A loop tryptophan, with its broad indole ring, is the most distinctive residue of this site on a bacterial L-dopachrome isomerase. The binder is an antibody Fv. All structures and binding outcomes here are computed predictions, untested by experiment.

Target: MPYIDLKTNVTVSEEKKTALKSALGQAITLLPGKSEQWLMVGIQPDYSLWFQGSDAPAAMIHVEVLGAPNPSAYENMSAKLCEICAAELRIPQNRVYVCYSETANWGWNGSNF

Starting Fv: VH: QVQLVQSGAEVKKPGASVKVSCKASGYRFENYKMNWVRQAPGQGLEWMGDILVIDGKAQYDKKFQGRVTMTRDTSISTAYMELSRLRSDDTAVYYCARKHAPLDSLRGFDVWGQGTTVTVSS VL: DIQMTQSPSFLSASVGDRVTITCRASQGIDNFLAWYQQKPEKAPKRLIYAASSLSSGVPSRFSGSGSGTEFTLTISSLQPEDFATYYCQQTLETPTTFGQGTKLEIK

A model of the two together, with the target as the first chain:
Amino acid sequence: MPYIDLKTNVTVSEEKKTALKSALGQAITLLPGKSEQWLMVGIQPDYSLWFQGSDAPAAMIHVEVLGAPNPSAYENMSAKLCEICAAELRIPQNRVYVCYSETANWGWNGSNF
Amino acid sequence: QVQLVQSGAEVKKPGASVKVSCKASGYRFENYKMNWVRQAPGQGLEWMGDILVIDGKAQYDKKFQGRVTMTRDTSISTAYMELSRLRSDDTAVYYCARKHAPLDSLRGFDVWGQGTTVTVSS
Amino acid sequence: DIQMTQSPSFLSASVGDRVTITCRASQGIDNFLAWYQQKPEKAPKRLIYAASSLSSGVPSRFSGSGSGTEFTLTISSLQPEDFATYYCQQTLETPTTFGQGTKLEIK
Repeated sequence: MPYIDLKTNVTVSEEKKTALKSALGQAITLLPGKSEQWLMVGIQPDYSLWFQGSDAPAAMIHVEVLGAPNPSAYENMSAKLCEICAAELRIPQNRVYVCYSETANWGWNGSNF
Repeated sequence: QVQLVQSGAEVKKPGASVKVSCKASGYRFENYKMNWVRQAPGQGLEWMGDILVIDGKAQYDKKFQGRVTMTRDTSISTAYMELSRLRSDDTAVYYCARKHAPLDSLRGFDVWGQGTTVTVSS
Repeated sequence: DIQMTQSPSFLSASVGDRVTITCRASQGIDNFLAWYQQKPEKAPKRLIYAASSLSSGVPSRFSGSGSGTEFTLTISSLQPEDFATYYCQQTLETPTTFGQGTKLEIK
């Protein structure tokens, strides 16, 4: 029940999308009890995105989870996600935002968890 | 009105096999894992394994690996646990218990069957 | 495997008493802990999940607390129907494991 939505103004090849999906799948285990088995990953390249008034390479990452806030796990996750953006997309880490949302209400296969 | 109803008590001899059924009602059977837990007389709870109902993939505790098989039939909303090469120390009450399908669910086992007593004696 | 150790193994108390049962994990499990009540010849019933979340239909005199490796179940005012055995369970990883149980008798 985790979802990662990565929006970026960078062009991302299909090969790089696969690499990114794999890196994000490994990173989700930094959130206790989360695994790639239930992870949904969305990648939106070529997104109209400005940060500080500039369209230089940037990313906005939204992480949604079933559960409660976990600030220490989130800090570790943010560090890893920024590293992935730099390593895979060449986006400077100071141009990456990561935002977290929690919900108690998550549907799958015709009902809620 | 969520309910798990298990098959009746069994008396077996050492070396035999037993197959316990667990019929689910009142919920979407395929959205859950079915767990099997046993309890020897006067003893605590021992997890044996589970099955993810949607794909039929099972995992077993190493203590039972090679002797236990967990299956399900989605057409009749029923899970099964079969234990082979029975020994006297397999005498226990066997429970089925459901858990939400995602492994990262915090919920534990929210609904249990009534239990099935299996007695293994010469 | 993660070992779960409960204390005490046996407890005798009077109606109206405050009762505390503890559970220790051999390694950190965050809040992936459930508590169960089992009455004689009955299936276990889940009381608490996620260390502190009360299951539906469970009286508010039951509460859970803790995280990491140390957890407690508290009954704030013991009632006659609370005579049972209580189990903790770590729900973080497989094999999921239970504590050995705490048998609670009412004087």

Heavy- and light-chain residues carry H: and L:, and target residues have no prefix. Numbering runs sequentially along each chain.

## Round 1: H:104 and L:32

The variant with D to N at position H:104 and F to I at position L:32 shows far poorer predicted binding. In the starting design, H:D104 lies against M1, G33 and K34, forming a salt bridge with the lysine, while L:F32 covers P32 and G33. Losing the charge or the ring could matter, but the variant has no reliable pose to inspect. The starting design remains the current lead.

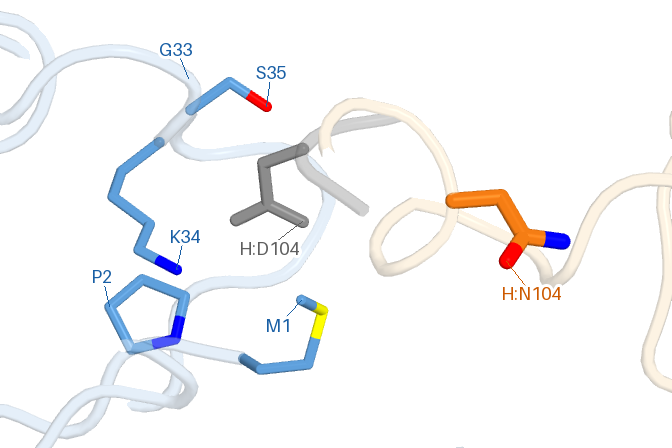
D to N at position H:104, overlaid on the earlier pose near M1, G33 and K34, with the old side chain gray, the new one orange and target residues blue. The close-ups each come from a single predicted structure, whose polar contacts are dashed; the text goes by what most predictions agree on, which may be fewer bonds.

## Round 2: H:33 and H:103

Carrying K to Y at position H:33 and L to V at position H:103, the binder is predicted to attach more firmly. Neither old residue makes a steady contact. The tyrosine now hydrogen-bonds to Q37 and the loop tryptophan, W38, and the valine settles against hydrophobic L66 and F113. Nearby, H:L52 gains contact with W38, and H:P102 with W108. Either substitution could be responsible, and both go forward in the current lead.

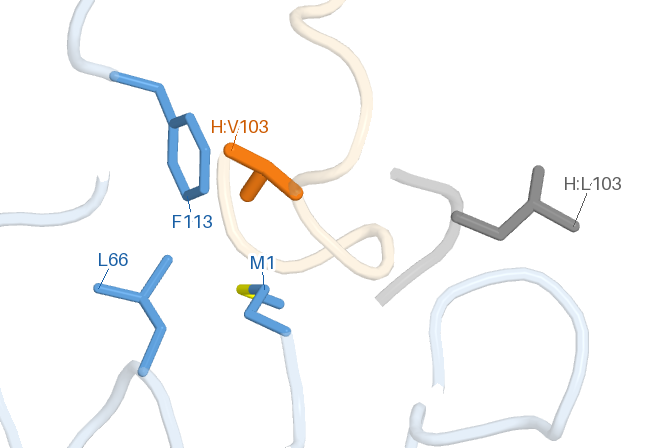
L to V at position H:103 beside M1, L66 and F113, with the old binder overlaid on the new pose.

## Round 3: H:100 and H:102

Against the current lead, H to I at position H:100 with P to V at position H:102 likely loses on predicted binding. H:I100 still meets F113, as the histidine does. H:V102 keeps F113 and picks up M1, but gives up the proline's contacts with W38 and W108. Proline rings sit well against aromatic faces, so that lost packing is a plausible cause. Neither change is kept.

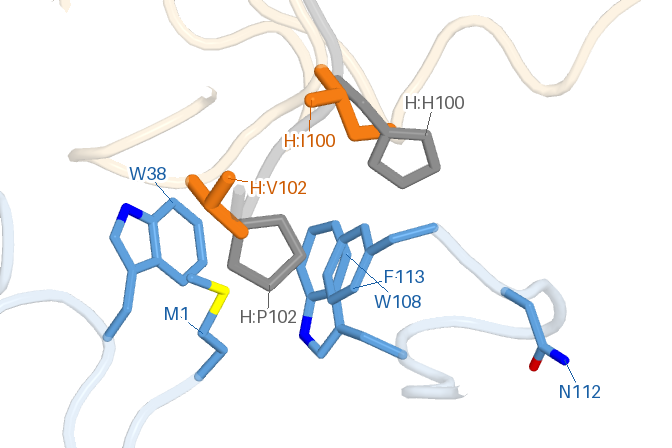
P to V at position H:102 and H to I at position H:100, among M1, W38, W108 and F113.

## Round 4: H:28 and H:103

After R to T at position H:28 and V to L at position H:103, the binder is expected to bind more loosely. H:R28 hydrogen-bonds to the N109 backbone and rests on G110, whereas the short threonine makes no lasting contact. The leucine keeps F113 but trades L66 for M1. Either loss may contribute, and the current lead stands.

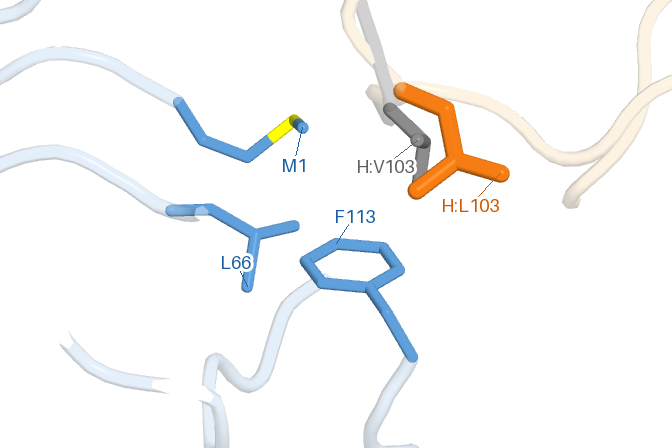
V to L at position H:103, with M1, L66 and F113.

## Round 5: H:28 and H:103

If we introduce R to K at position H:28 and V to N at position H:103, predicted binding holds roughly steady. Lysine, also long and positive, preserves the bond to the N109 backbone, though not the G110 contact. Asparagine leaves L66 and F113 and only grazes G33 and W38, while L:D30 loses P32. The contacts do not explain why this costs so little. The pair is not carried forward.

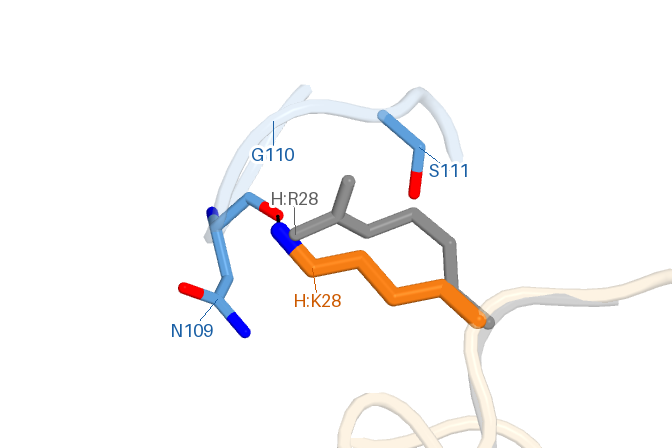
R to K at position H:28, beside N109, G110 and S111.

## Round 6: H:101 and L:32

The computed binding call for A to M at position H:101 with F to Y at position L:32 is a large loss. H:A101 sits against W38, and L:F32 against P32 and G33. Both replacements are larger, so crowding is possible, but the variant cannot be placed with confidence. Both are dropped.

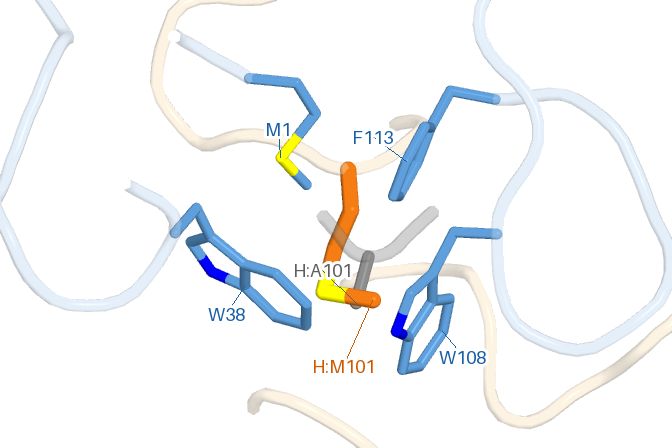
A to M at position H:101, near M1, W38, W108 and F113.

## Round 7: H:106 and L:30

The variant with L to I at position H:106 and D to N at position L:30 shows essentially unchanged predicted binding. Isoleucine lets go of the leucine's contact with L66. Asparagine stays on P32 but lacks the aspartate's hydrogen bond to N70. Those two interactions appear dispensable, and the current lead stays as it is.

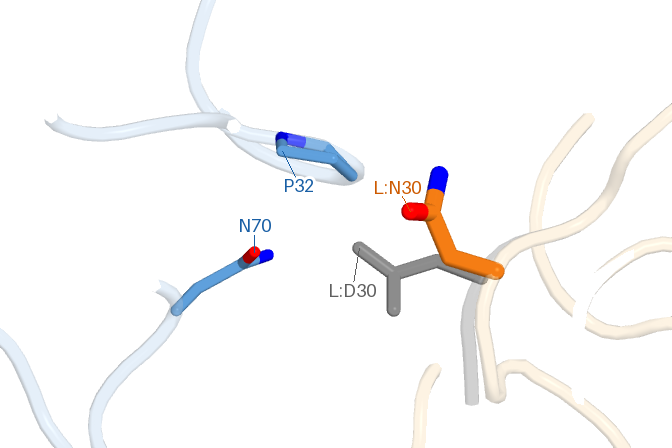
D to N at position L:30, with P32 and N70.

## Round 8: H:52 and L:32

Carrying L to T at position H:52 and F to L at position L:32, the binder is predicted to attach far more firmly. Threonine retains the contact with W38, and L:L32 keeps P32 while releasing G33. The new contacts arise elsewhere: the H:A101 backbone hydrogen-bonds to W38, and H:D104 now leans on that ring. Smaller side chains may let CDR-H3 seat more closely, though neither substitution is tested alone. Both enter the current lead.

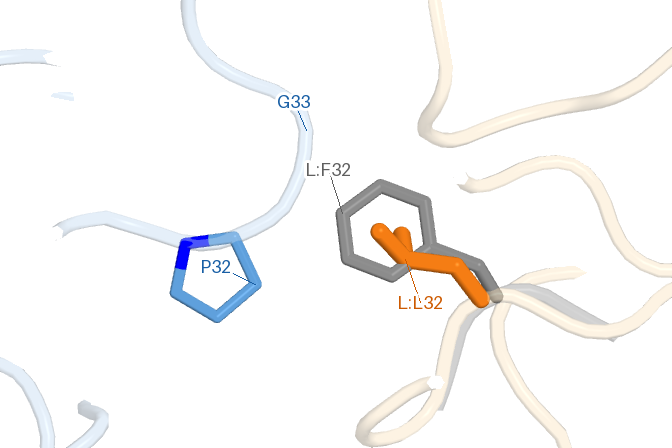
F to L at position L:32, beside P32 and G33.

## Round 9: H:28 and H:102

Against the current lead, R to G at position H:28 with P to L at position H:102 likely loses heavily on modelled binding. No dependable pose emerges. Glycine has no side chain to replace the arginine's bonds to the N109 and G110 backbone, and leucine may fit poorly where proline nestles among W38, W108 and F113. Neither is retained.

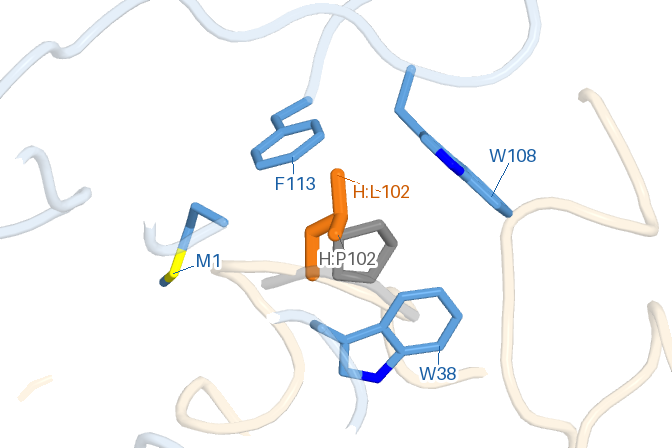
P to L at position H:102, overlaid on the earlier pose among M1, W38, W108 and F113.

## Round 10: H:100 and H:105

After H to F at position H:100 and S to L at position H:105, the binder is expected to bind much more loosely. In the current lead, H:H100 touches F113, and H:S105 lies on G33 and hydrogen-bonds to its backbone. Leucine's side chain cannot make that bond, and both changes add nonpolar bulk. With the variant's placement uncertain, these remain possible causes only. The pair is set aside.

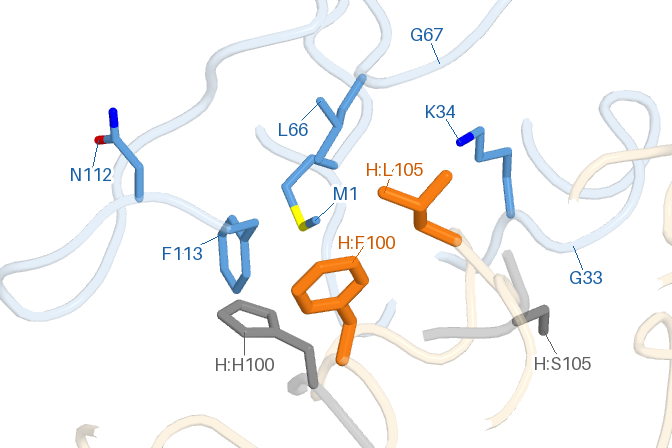
S to L at position H:105 and H to F at position H:100, near G33, K34, L66 and F113.

## Round 11: H:28 and H:103

If we introduce R to Y at position H:28 and V to A at position H:103, we see far looser predicted binding. There is no trustworthy model of this complex. Tyrosine may fail to reproduce the arginine's backbone bonds at N109 and G110, and alanine offers L66 and F113 less surface than valine. The current lead is unchanged.

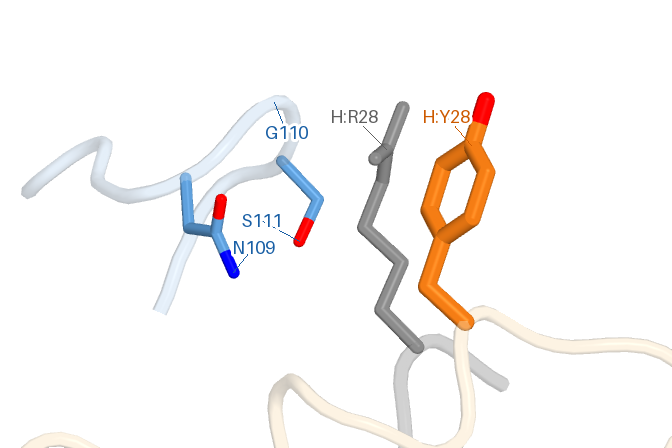
R to Y at position H:28, beside N109, G110 and S111.

## Round 12: H:102 and H:104

The computed binding call for P to L at position H:102 with D to R at position H:104 is a large loss. Both original residues contact W38, and the proline also meets W108 and F113. Added bulk, a freer backbone or the reversed charge might unseat the loop, but no convincing pose is available to tell. Neither goes forward.

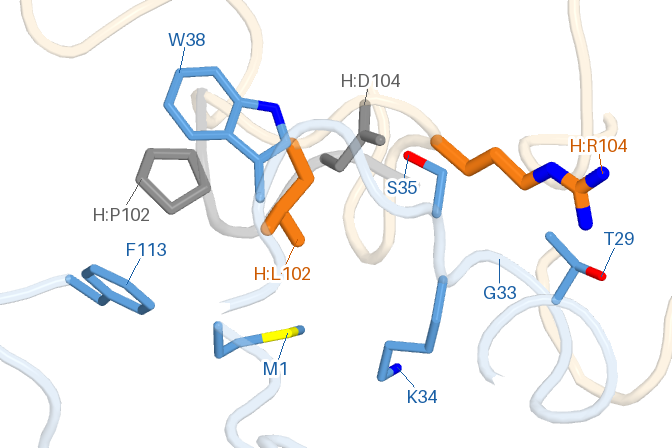
P to L at position H:102 and D to R at position H:104, overlaid on the earlier pose near K34, W38 and F113.

## Round 13: H:31 and H:102

The variant with N to H at position H:31 and P to F at position H:102 shows far poorer predicted binding. H:N31 rests against W108 and N109, hydrogen-bonding to the W108 backbone, N109 and S111. Histidine may disturb that network, and phenylalanine may overfill the proline's aromatic niche, although the variant's geometry is unresolved. Both are discarded.

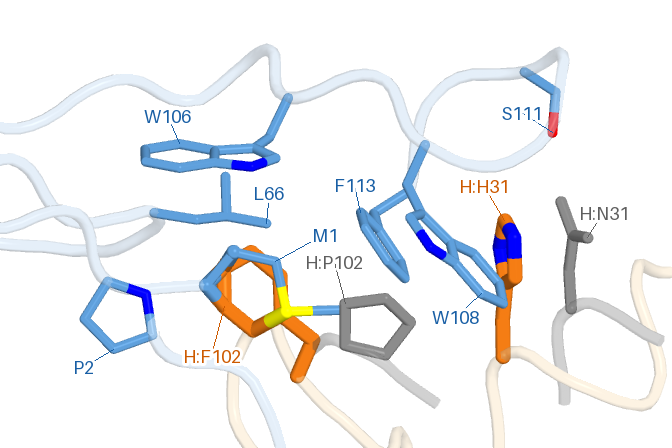
P to F at position H:102 and N to H at position H:31, near W108, S111 and F113.

## Round 14: H:103 and H:105

Carrying V to I at position H:103 and S to D at position H:105, the binder is predicted to attach far less firmly. Isoleucine keeps L66 and F113 and adds M1. Aspartate stays against G33 and gains a salt bridge to K34, but the serine's bond to the G33 backbone disappears, and H:D104 loses W38. The added contacts apparently cannot offset a disturbed loop fit. The current lead stands.

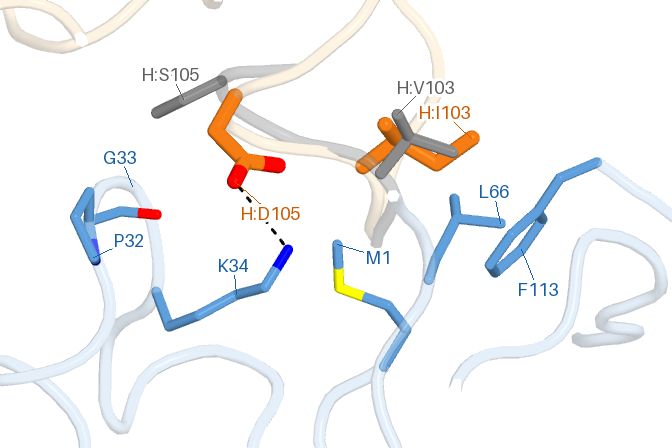
V to I at position H:103 and S to D at position H:105, with M1, G33, K34, L66 and F113.

## What the target favors

The best design comes from round 8 and is predicted to bind far better than the start. It differs by H:Y33, H:T52, H:V103 and L:L32, and its interface is modelled with confidence.

Final Fv: VH: QVQLVQSGAEVKKPGASVKVSCKASGYRFENYYMNWVRQAPGQGLEWMGDITVIDGKAQYDKKFQGRVTMTRDTSISTAYMELSRLRSDDTAVYYCARKHAPVDSLRGFDVWGQGTTVTVSS VL: DIQMTQSPSFLSASVGDRVTITCRASQGIDNLLAWYQQKPEKAPKRLIYAASSLSSGVPSRFSGSGSGTEFTLTISSLQPEDFATYYCQQTLETPTTFGQGTKLEIK

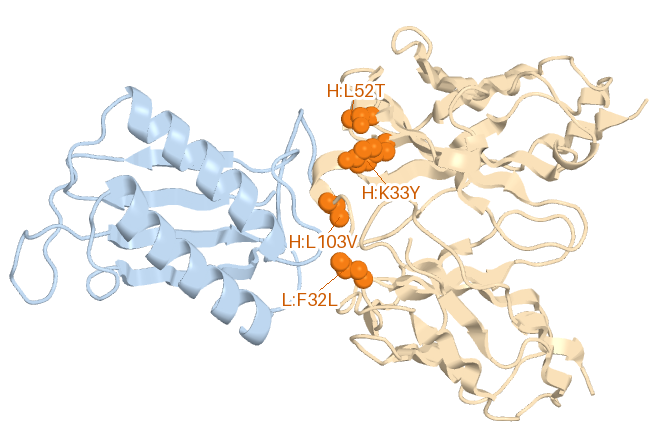
The whole final complex, with the target pale blue, the binder pale orange and side chains that differ from the start as orange spheres.

The predictions favor a binder that closely surrounds W38, with a hydrogen-bonding tyrosine at H:33, small residues at H:52 and H:101, and aspartate at H:104. Proline at H:102 links W38 to W108 and F113, and every variant replacing it fares worse.

The target's exposed backbone appears to want hydrogen-bond donors: arginine or perhaps lysine at H:28, asparagine at H:31 and serine at H:105. Valine suits H:103, although an asparagine variant ties. Leucine suits L:32 against P32, while H:106 and L:30 tolerate conservative changes.

Because substitutions come in pairs, each preference is an inference. On that basis, the predictions argue against adding bulk across H:100 to H:105, or giving up hydrogen bonds to the target's backbone, even in exchange for a salt bridge.